Biochemist: The target is a STAS/SEC14 domain-containing protein from Alphaproteobacteria: MSVELEFDEAAGFYVVRYLGEVDTDVIAQIIKGMRESEHYKTMLGAVWDFRSADLSSMTLSGMQSVWSSQSIQPSRTDLRVASVFSRVPDGLILHLWQSAAPSSVGMERRYFTDMGAARRWVAGSD

The starting binder is a nanobody, numbered sequentially along its chain: QVQLVESGGGLVQVGGSLRLSCVVSGSVDNIYLLGWYRQAPGKRREMVADILGGVAKNYAGSVKGRFTISRDNAKKTSYLQMNNVKPEDTGVYYCRLANGNDYWGQGTQVTVSS

Where do they meet?

Structural biologist: The site spans target strand residues Val3, Leu5, Glu6, Phe7 and Tyr14, a helix from Val26 to Glu36, and the loop from Ser37 to His39. The nanobody's CDR2 covers the nonpolar patch between strands and helix, CDR1 lies along the helix, and CDR3 reaches target Glu36. All structures and binding effects here come from computation, not measurement.

Biochemist: I'll name changes by binder position and call the best design so far the template. What about Leu33 to Phe with Lys57 to Ile?

Structural biologist: Computed binding goes up, making this mutant the template. In CDR1, Phe33 keeps leucine's contacts with target Glu36 and Ser37 and adds Gly33, whose lack of a side chain may leave room for a ring. Binder Tyr32 also gains contact with Glu36. Position 57 in CDR2 only grazes target Leu5, before and after. Neither change can take sole credit.

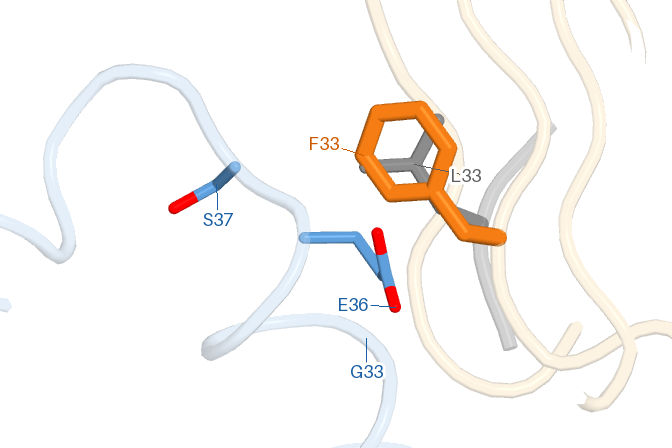
Leu33 to Phe beside target Gly33, Glu36 and Ser37, with the old side chain gray, the new one orange and target residues blue. These views use one predicted model apiece and draw its polar contacts as dashes; a bond that most other predictions lack is treated as absent in the text.

Biochemist: Ile31 to Val with Gly53 to Arg?

Structural biologist: Computed binding goes down sharply, and the mutant has no reliable placement. Ile31 in CDR1 has no steady target contact, while Gly53 in CDR2 skims Gln29 and Ile30 on the target helix. A long, charged arginine may not fit there.

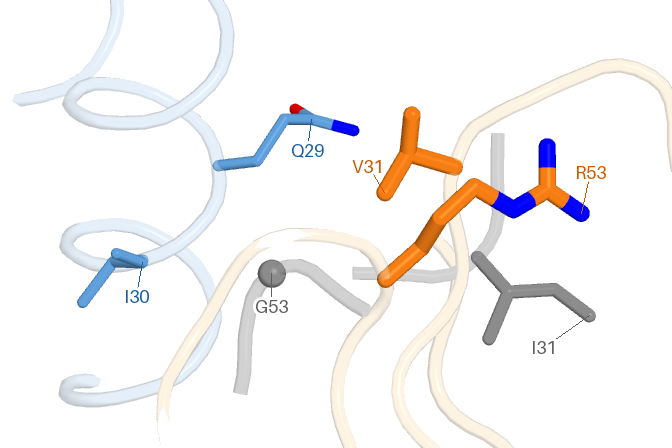
Ile31 to Val and Gly53 to Arg, overlaid on the template's pose near target Gln29 and Ile30.

Biochemist: Tyr32 to Gln, Ala56 to Val and Arg96 to His?

Structural biologist: Computed binding goes far down, leaving the pose uncertain. In the template, Tyr32 lies against target Gln29, Lys32 and Glu36, and Ala56 in CDR2 against Leu5 and Ile30. Arg96 in CDR3 makes a salt bridge with Glu36 and a hydrogen bond to its backbone. Histidine, shorter and mostly neutral, would struggle to do both, but any of the three could be responsible.

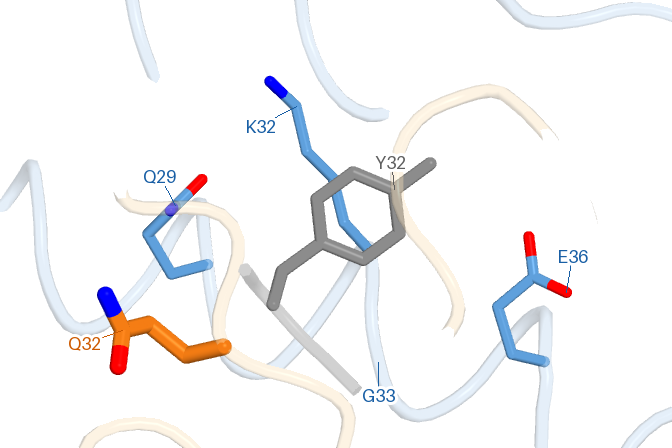
Tyr32 to Gln, overlaid on the template's pose near target Gln29, Lys32 and Glu36.

Biochemist: Leu52 to Ile, Ile57 to Leu and Arg96 to Lys?

Structural biologist: Down goes computed binding, by a lot, with no dependable pose. Leu52 in CDR2 nestles among target Leu5, Tyr14, Ile30, Gly33 and Met34, and isoleucine, branching nearer the backbone, may fit that hollow poorly. Lysine keeps arginine's charge but offers fewer hydrogen bonds to Glu36. Position 57 has little contact to lose.

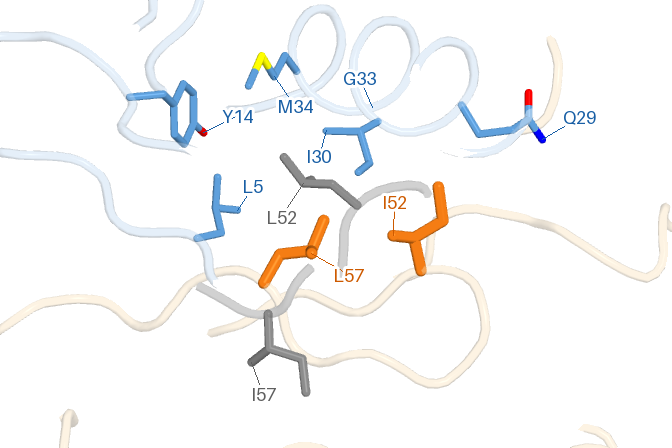
Leu52 to Ile and Ile57 to Leu, overlaid on the template's pose near target Leu5, Tyr14 and Met34.

Biochemist: Leu52 to Pro with Gly53 to Ser?

Structural biologist: Computed binding goes down steeply, and no convincing complex emerges. Proline lacks leucine's reach into the hollow and restricts the backbone, while serine adds a side chain close to the target helix. Either could unsettle CDR2.

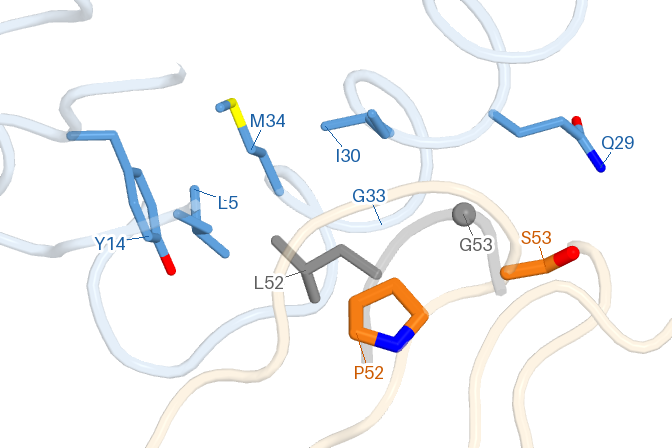
Leu52 to Pro and Gly53 to Ser, overlaid on the template's pose near target Tyr14, Ile30 and Met34.

Biochemist: Ile31 to Val with Tyr32 to Ala?

Structural biologist: With these, computed binding goes up, and both are carried forward. Val31 now brushes target Gln29. Ala32 keeps only Lys32 of tyrosine's three partners, and binder Leu52 loses Ile30, but the backbone of binder Gly100 gains a hydrogen bond to Glu36. A smaller CDR1 may seat differently against the helix. Val31 is tolerated here, which casts suspicion on Arg53 in the earlier pair.

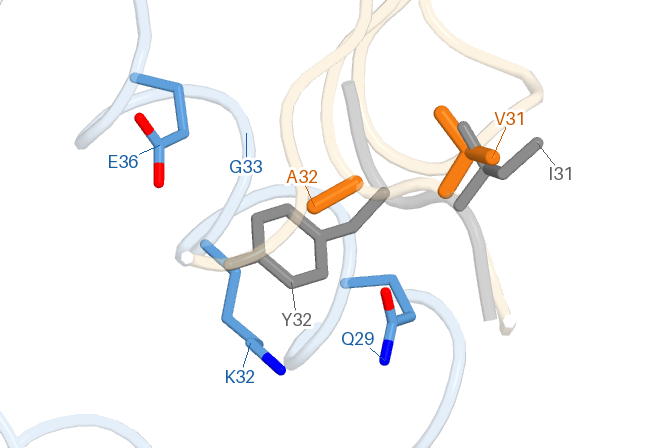
Tyr32 to Ala and Ile31 to Val beside target Gln29, Lys32 and Glu36.

Biochemist: Leu52 to Val with Ile57 to Phe?

Structural biologist: Computed binding goes down heavily. Val52 keeps target Leu5, Gly33 and Met34 and picks up Ile30, but no longer reaches Tyr14. Binder Ala56 loses Ile30, and Phe57 only grazes Leu5, as isoleucine does. Valine probably leaves the hollow underfilled, though the ring at 57 may contribute.

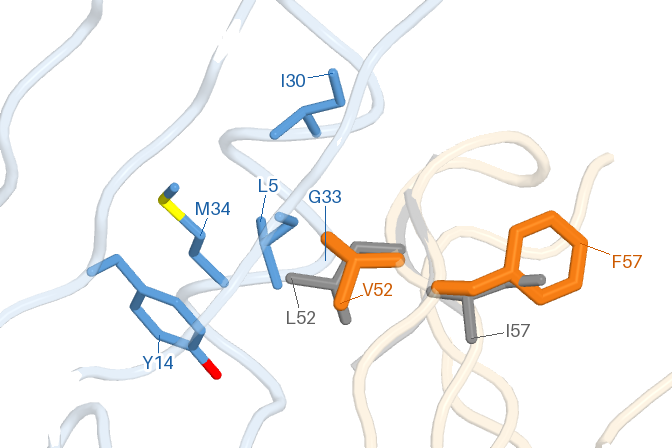
Leu52 to Val and Ile57 to Phe beside target Leu5, Tyr14, Ile30 and Met34.

Biochemist: Ala32 to Pro with Gly53 to Glu?

Structural biologist: That sends computed binding far down, without a trustworthy pose. Proline could distort CDR1 where Ala32 meets target Lys32, and glutamate brings bulk and charge next to Gln29 and the nonpolar Ile30.

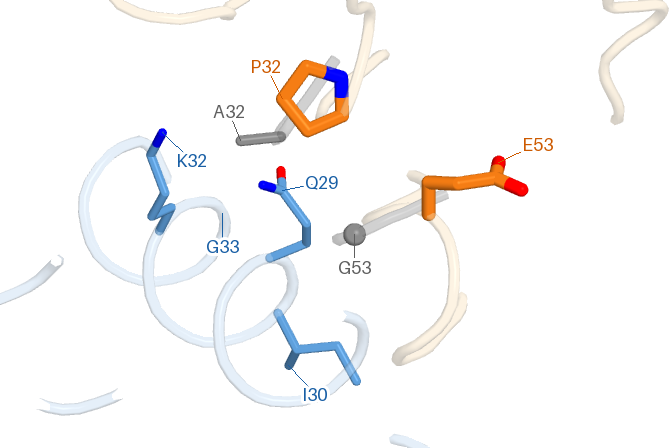
Ala32 to Pro and Gly53 to Glu, overlaid on the template's pose near target Gln29, Ile30 and Lys32.

Biochemist: Val31 to Ile, Ala32 to Val and Asn58 to Leu?

Structural biologist: Computed binding goes down markedly, and the placement is unresolved. Asn58 in CDR2 rests on target Leu5 and hydrogen-bonds to the backbone of Phe7, a bond leucine's side chain cannot make. The other changes enlarge CDR1 beside Gln29 and Lys32. This mutant alone cannot show which matters.

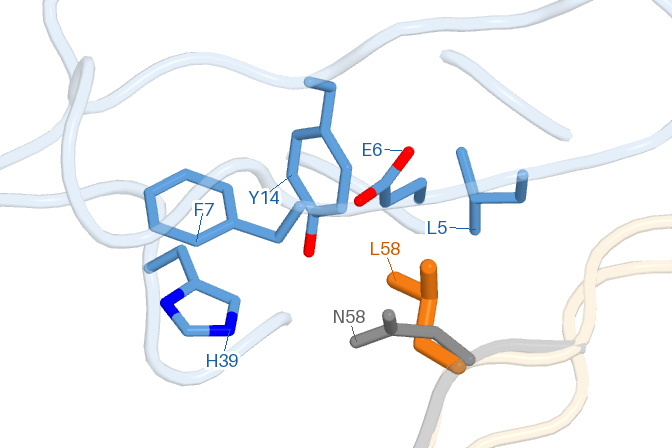
Asn58 to Leu, overlaid on the template's pose near target Leu5, Glu6 and Phe7.

Biochemist: Ala32 to Tyr, Leu52 to Ile and Asn58 to Val?

Structural biologist: Computed binding goes a long way down, with no credible pose. Tyrosine at 32 works in earlier templates, so suspicion falls more on CDR2. Isoleucine reshapes the side chain in the hollow, and valine gives up the bond to target Phe7 while offering little reach along the strand.

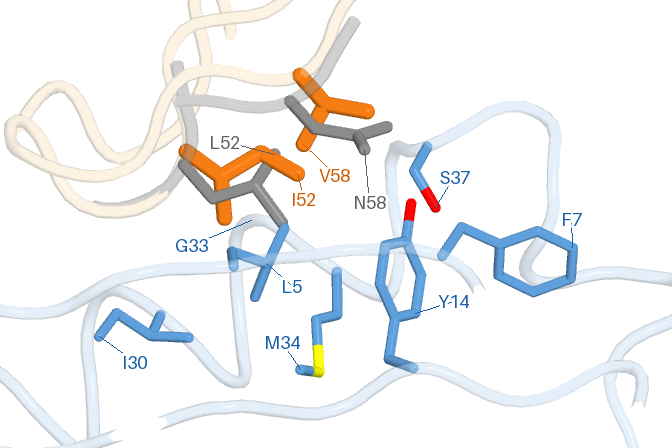
Leu52 to Ile and Asn58 to Val beside target Leu5, Phe7, Tyr14 and Met34.

Biochemist: Ala32 to Val, Phe33 to Leu and Asn58 to Leu?

Structural biologist: Computed binding goes up, and this becomes the template. Leu58 trades the hydrogen bond for packing along target Leu5, Glu6 and Phe7. Val32 adds Gly33 to its Lys32 contact, and Leu33 keeps Glu36 and Ser37. The gain comes despite losing three polar links: binder Tyr37's hydrogen bond to Glu38, Arg96's salt bridge and Gly100's bond to Glu36. Nonpolar fit may outweigh them. The earlier mutant with Val32 and Leu58 differs only in having Ile31 and Phe33, so its CDR1 is perhaps overcrowded.

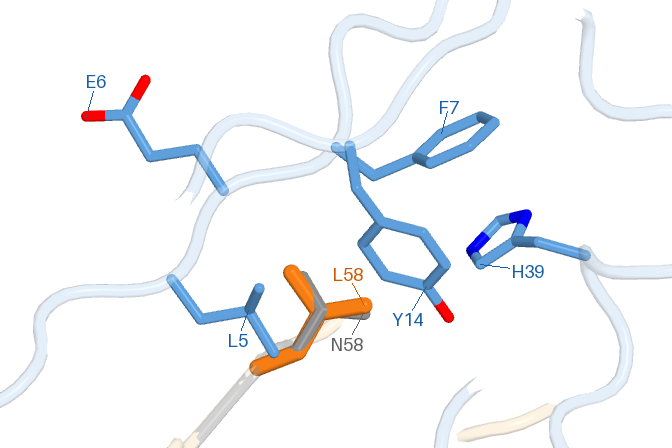
Asn58 to Leu beside target Leu5, Glu6 and Phe7.

Biochemist: Val32 to Ile, Leu52 to Ala and Gly100 to Val?

Structural biologist: Computed binding goes down drastically, and the pose becomes unreliable. Alanine would leave the hollow by target Tyr14 and Met34 largely empty. Isoleucine adds bulk against Lys32 and Gly33, and valine stiffens CDR3 where Gly100 skims Glu36.

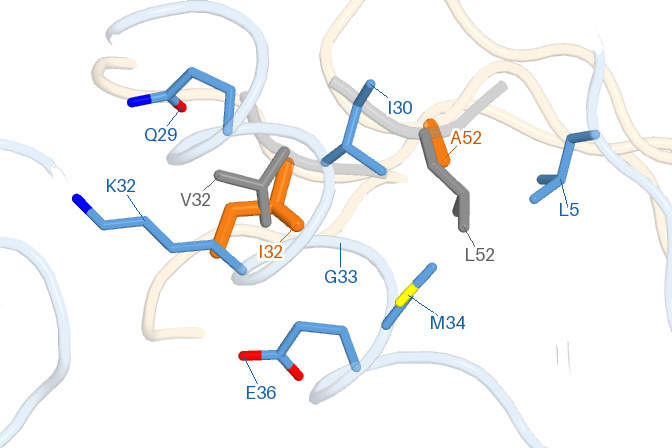
Leu52 to Ala and Val32 to Ile, overlaid on the template's pose near target Leu5, Lys32, Gly33 and Met34.

Biochemist: Leu52 to Gln with Val55 to Ala?

Structural biologist: Computed binding goes down, though less severely. Gln52 keeps target Leu5 and Gly33 and hydrogen-bonds to Tyr14, but loses Met34. Val55 in CDR2 sits against target Val3 and Ile30, whereas alanine only brushes those and Val26. Binder Arg96 regains its salt bridge, yet the added polar links apparently cannot repay the lost nonpolar packing.

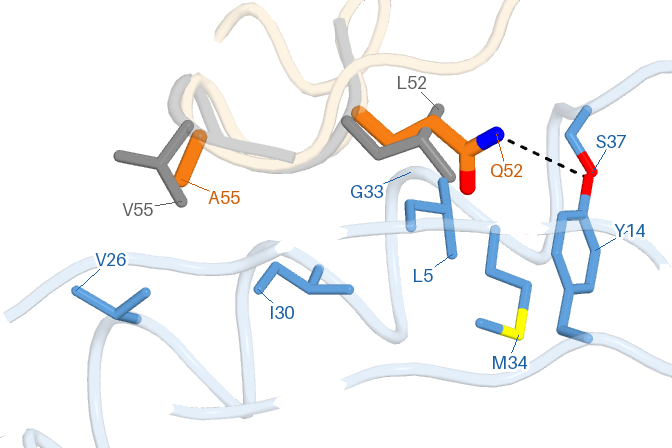
Leu52 to Gln and Val55 to Ala beside target Leu5, Tyr14, Ile30 and Met34.

Biochemist: Gly53 to Leu with Leu58 to Arg?

Structural biologist: For this pair computed binding goes way down, and no pose stands out. Leucine may crowd target Gln29 and Ile30, where glycine makes only slight contact. Arginine puts a charge where Leu58 covers Leu5, Glu6 and Phe7, and any attraction to Glu6 seems insufficient to rescue the mutant.

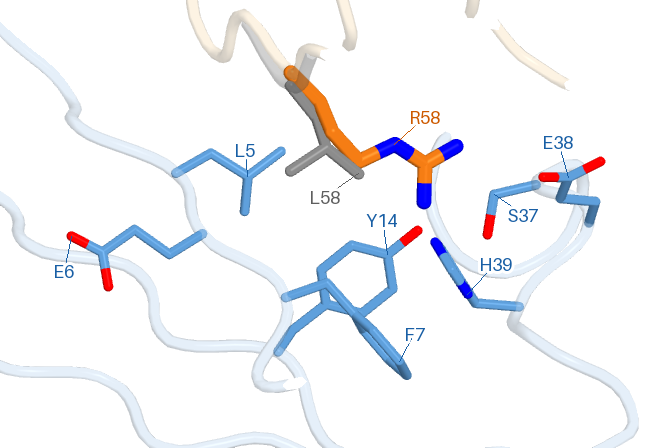
Leu58 to Arg, overlaid on the template's pose near target Leu5, Glu6 and Phe7.

Biochemist: Val32 to Ile with Ala56 to Tyr?

Structural biologist: Computed binding goes down sharply, with the placement in doubt. Ala56 is tucked against target Val3, Leu5 and Ile30, probably too tightly for a ring. Isoleucine may also disturb the fit at Lys32 and Gly33.

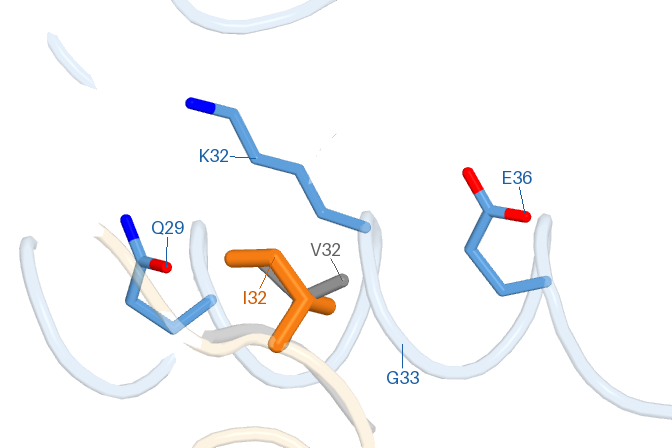
Val32 to Ile, overlaid on the template's pose near target Lys32 and Gly33.

Biochemist: Val55 to Pro with Ala56 to Gln?

Structural biologist: Computed binding goes far down, and the model cannot settle on a complex. Both template residues cover target Val3 and Ile30. Proline may bend the loop, while glutamine pushes a larger, polar group into a nonpolar spot.

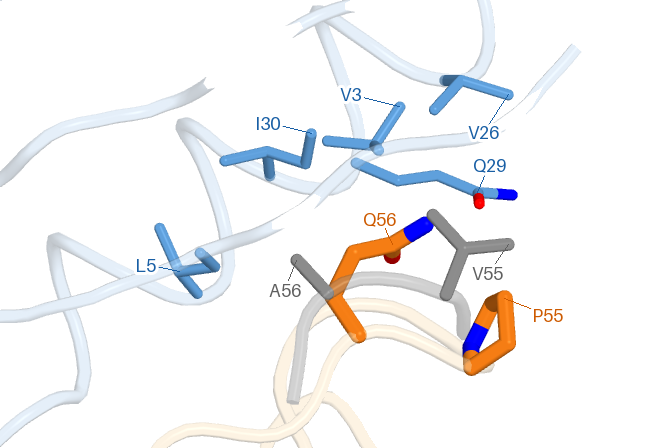
Ala56 to Gln and Val55 to Pro, overlaid on the template's pose near target Val3, Leu5 and Ile30.

Biochemist: Which design is best overall?

Structural biologist: The current template: QVQLVESGGGLVQVGGSLRLSCVVSGSVDNVVLLGWYRQAPGKRREMVADILGGVAILYAGSVKGRFTISRDNAKKTSYLQMNNVKPEDTGVYYCRLANGNDYWGQGTQVTVSS

It differs from the start by Ile31 to Val, Tyr32 to Val, Lys57 to Ile and Asn58 to Leu, with position 33 back at leucine. Its computed binding is far above the start's, and its interface is predicted with confidence.

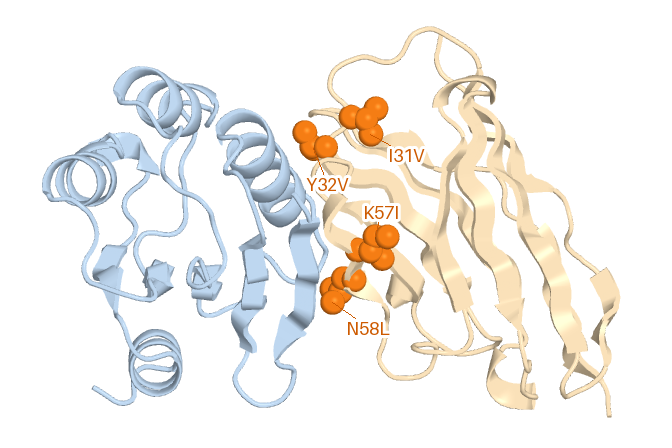
The whole final complex, target pale blue and binder pale orange, with side chains that differ from the start as orange spheres.

Biochemist: So what does this target want from a binder?

Structural biologist: The predictions favor a closely fitted, nonpolar CDR2: Leu52 in the hollow formed by target Leu5, Tyr14, Gly33 and Met34, Val55 and a small Ala56 over Val3 and Ile30, and Leu58 along the strand from Leu5 to Phe7. In CDR1 they favor modest aliphatic residues, with Val31 beside Val32 and Leu33 against the target's helix and loop. In CDR3, Arg96 hydrogen-bonds to the backbone of target Glu36, and Ala98 rests against that residue.

They disfavor replacing Leu52 or Arg96, adding any side chain at Gly53, enlarging Ala56, and putting proline in these contact loops. Every mutant combines changes, so these preferences are inferences, and a residue's value can depend on its neighbors.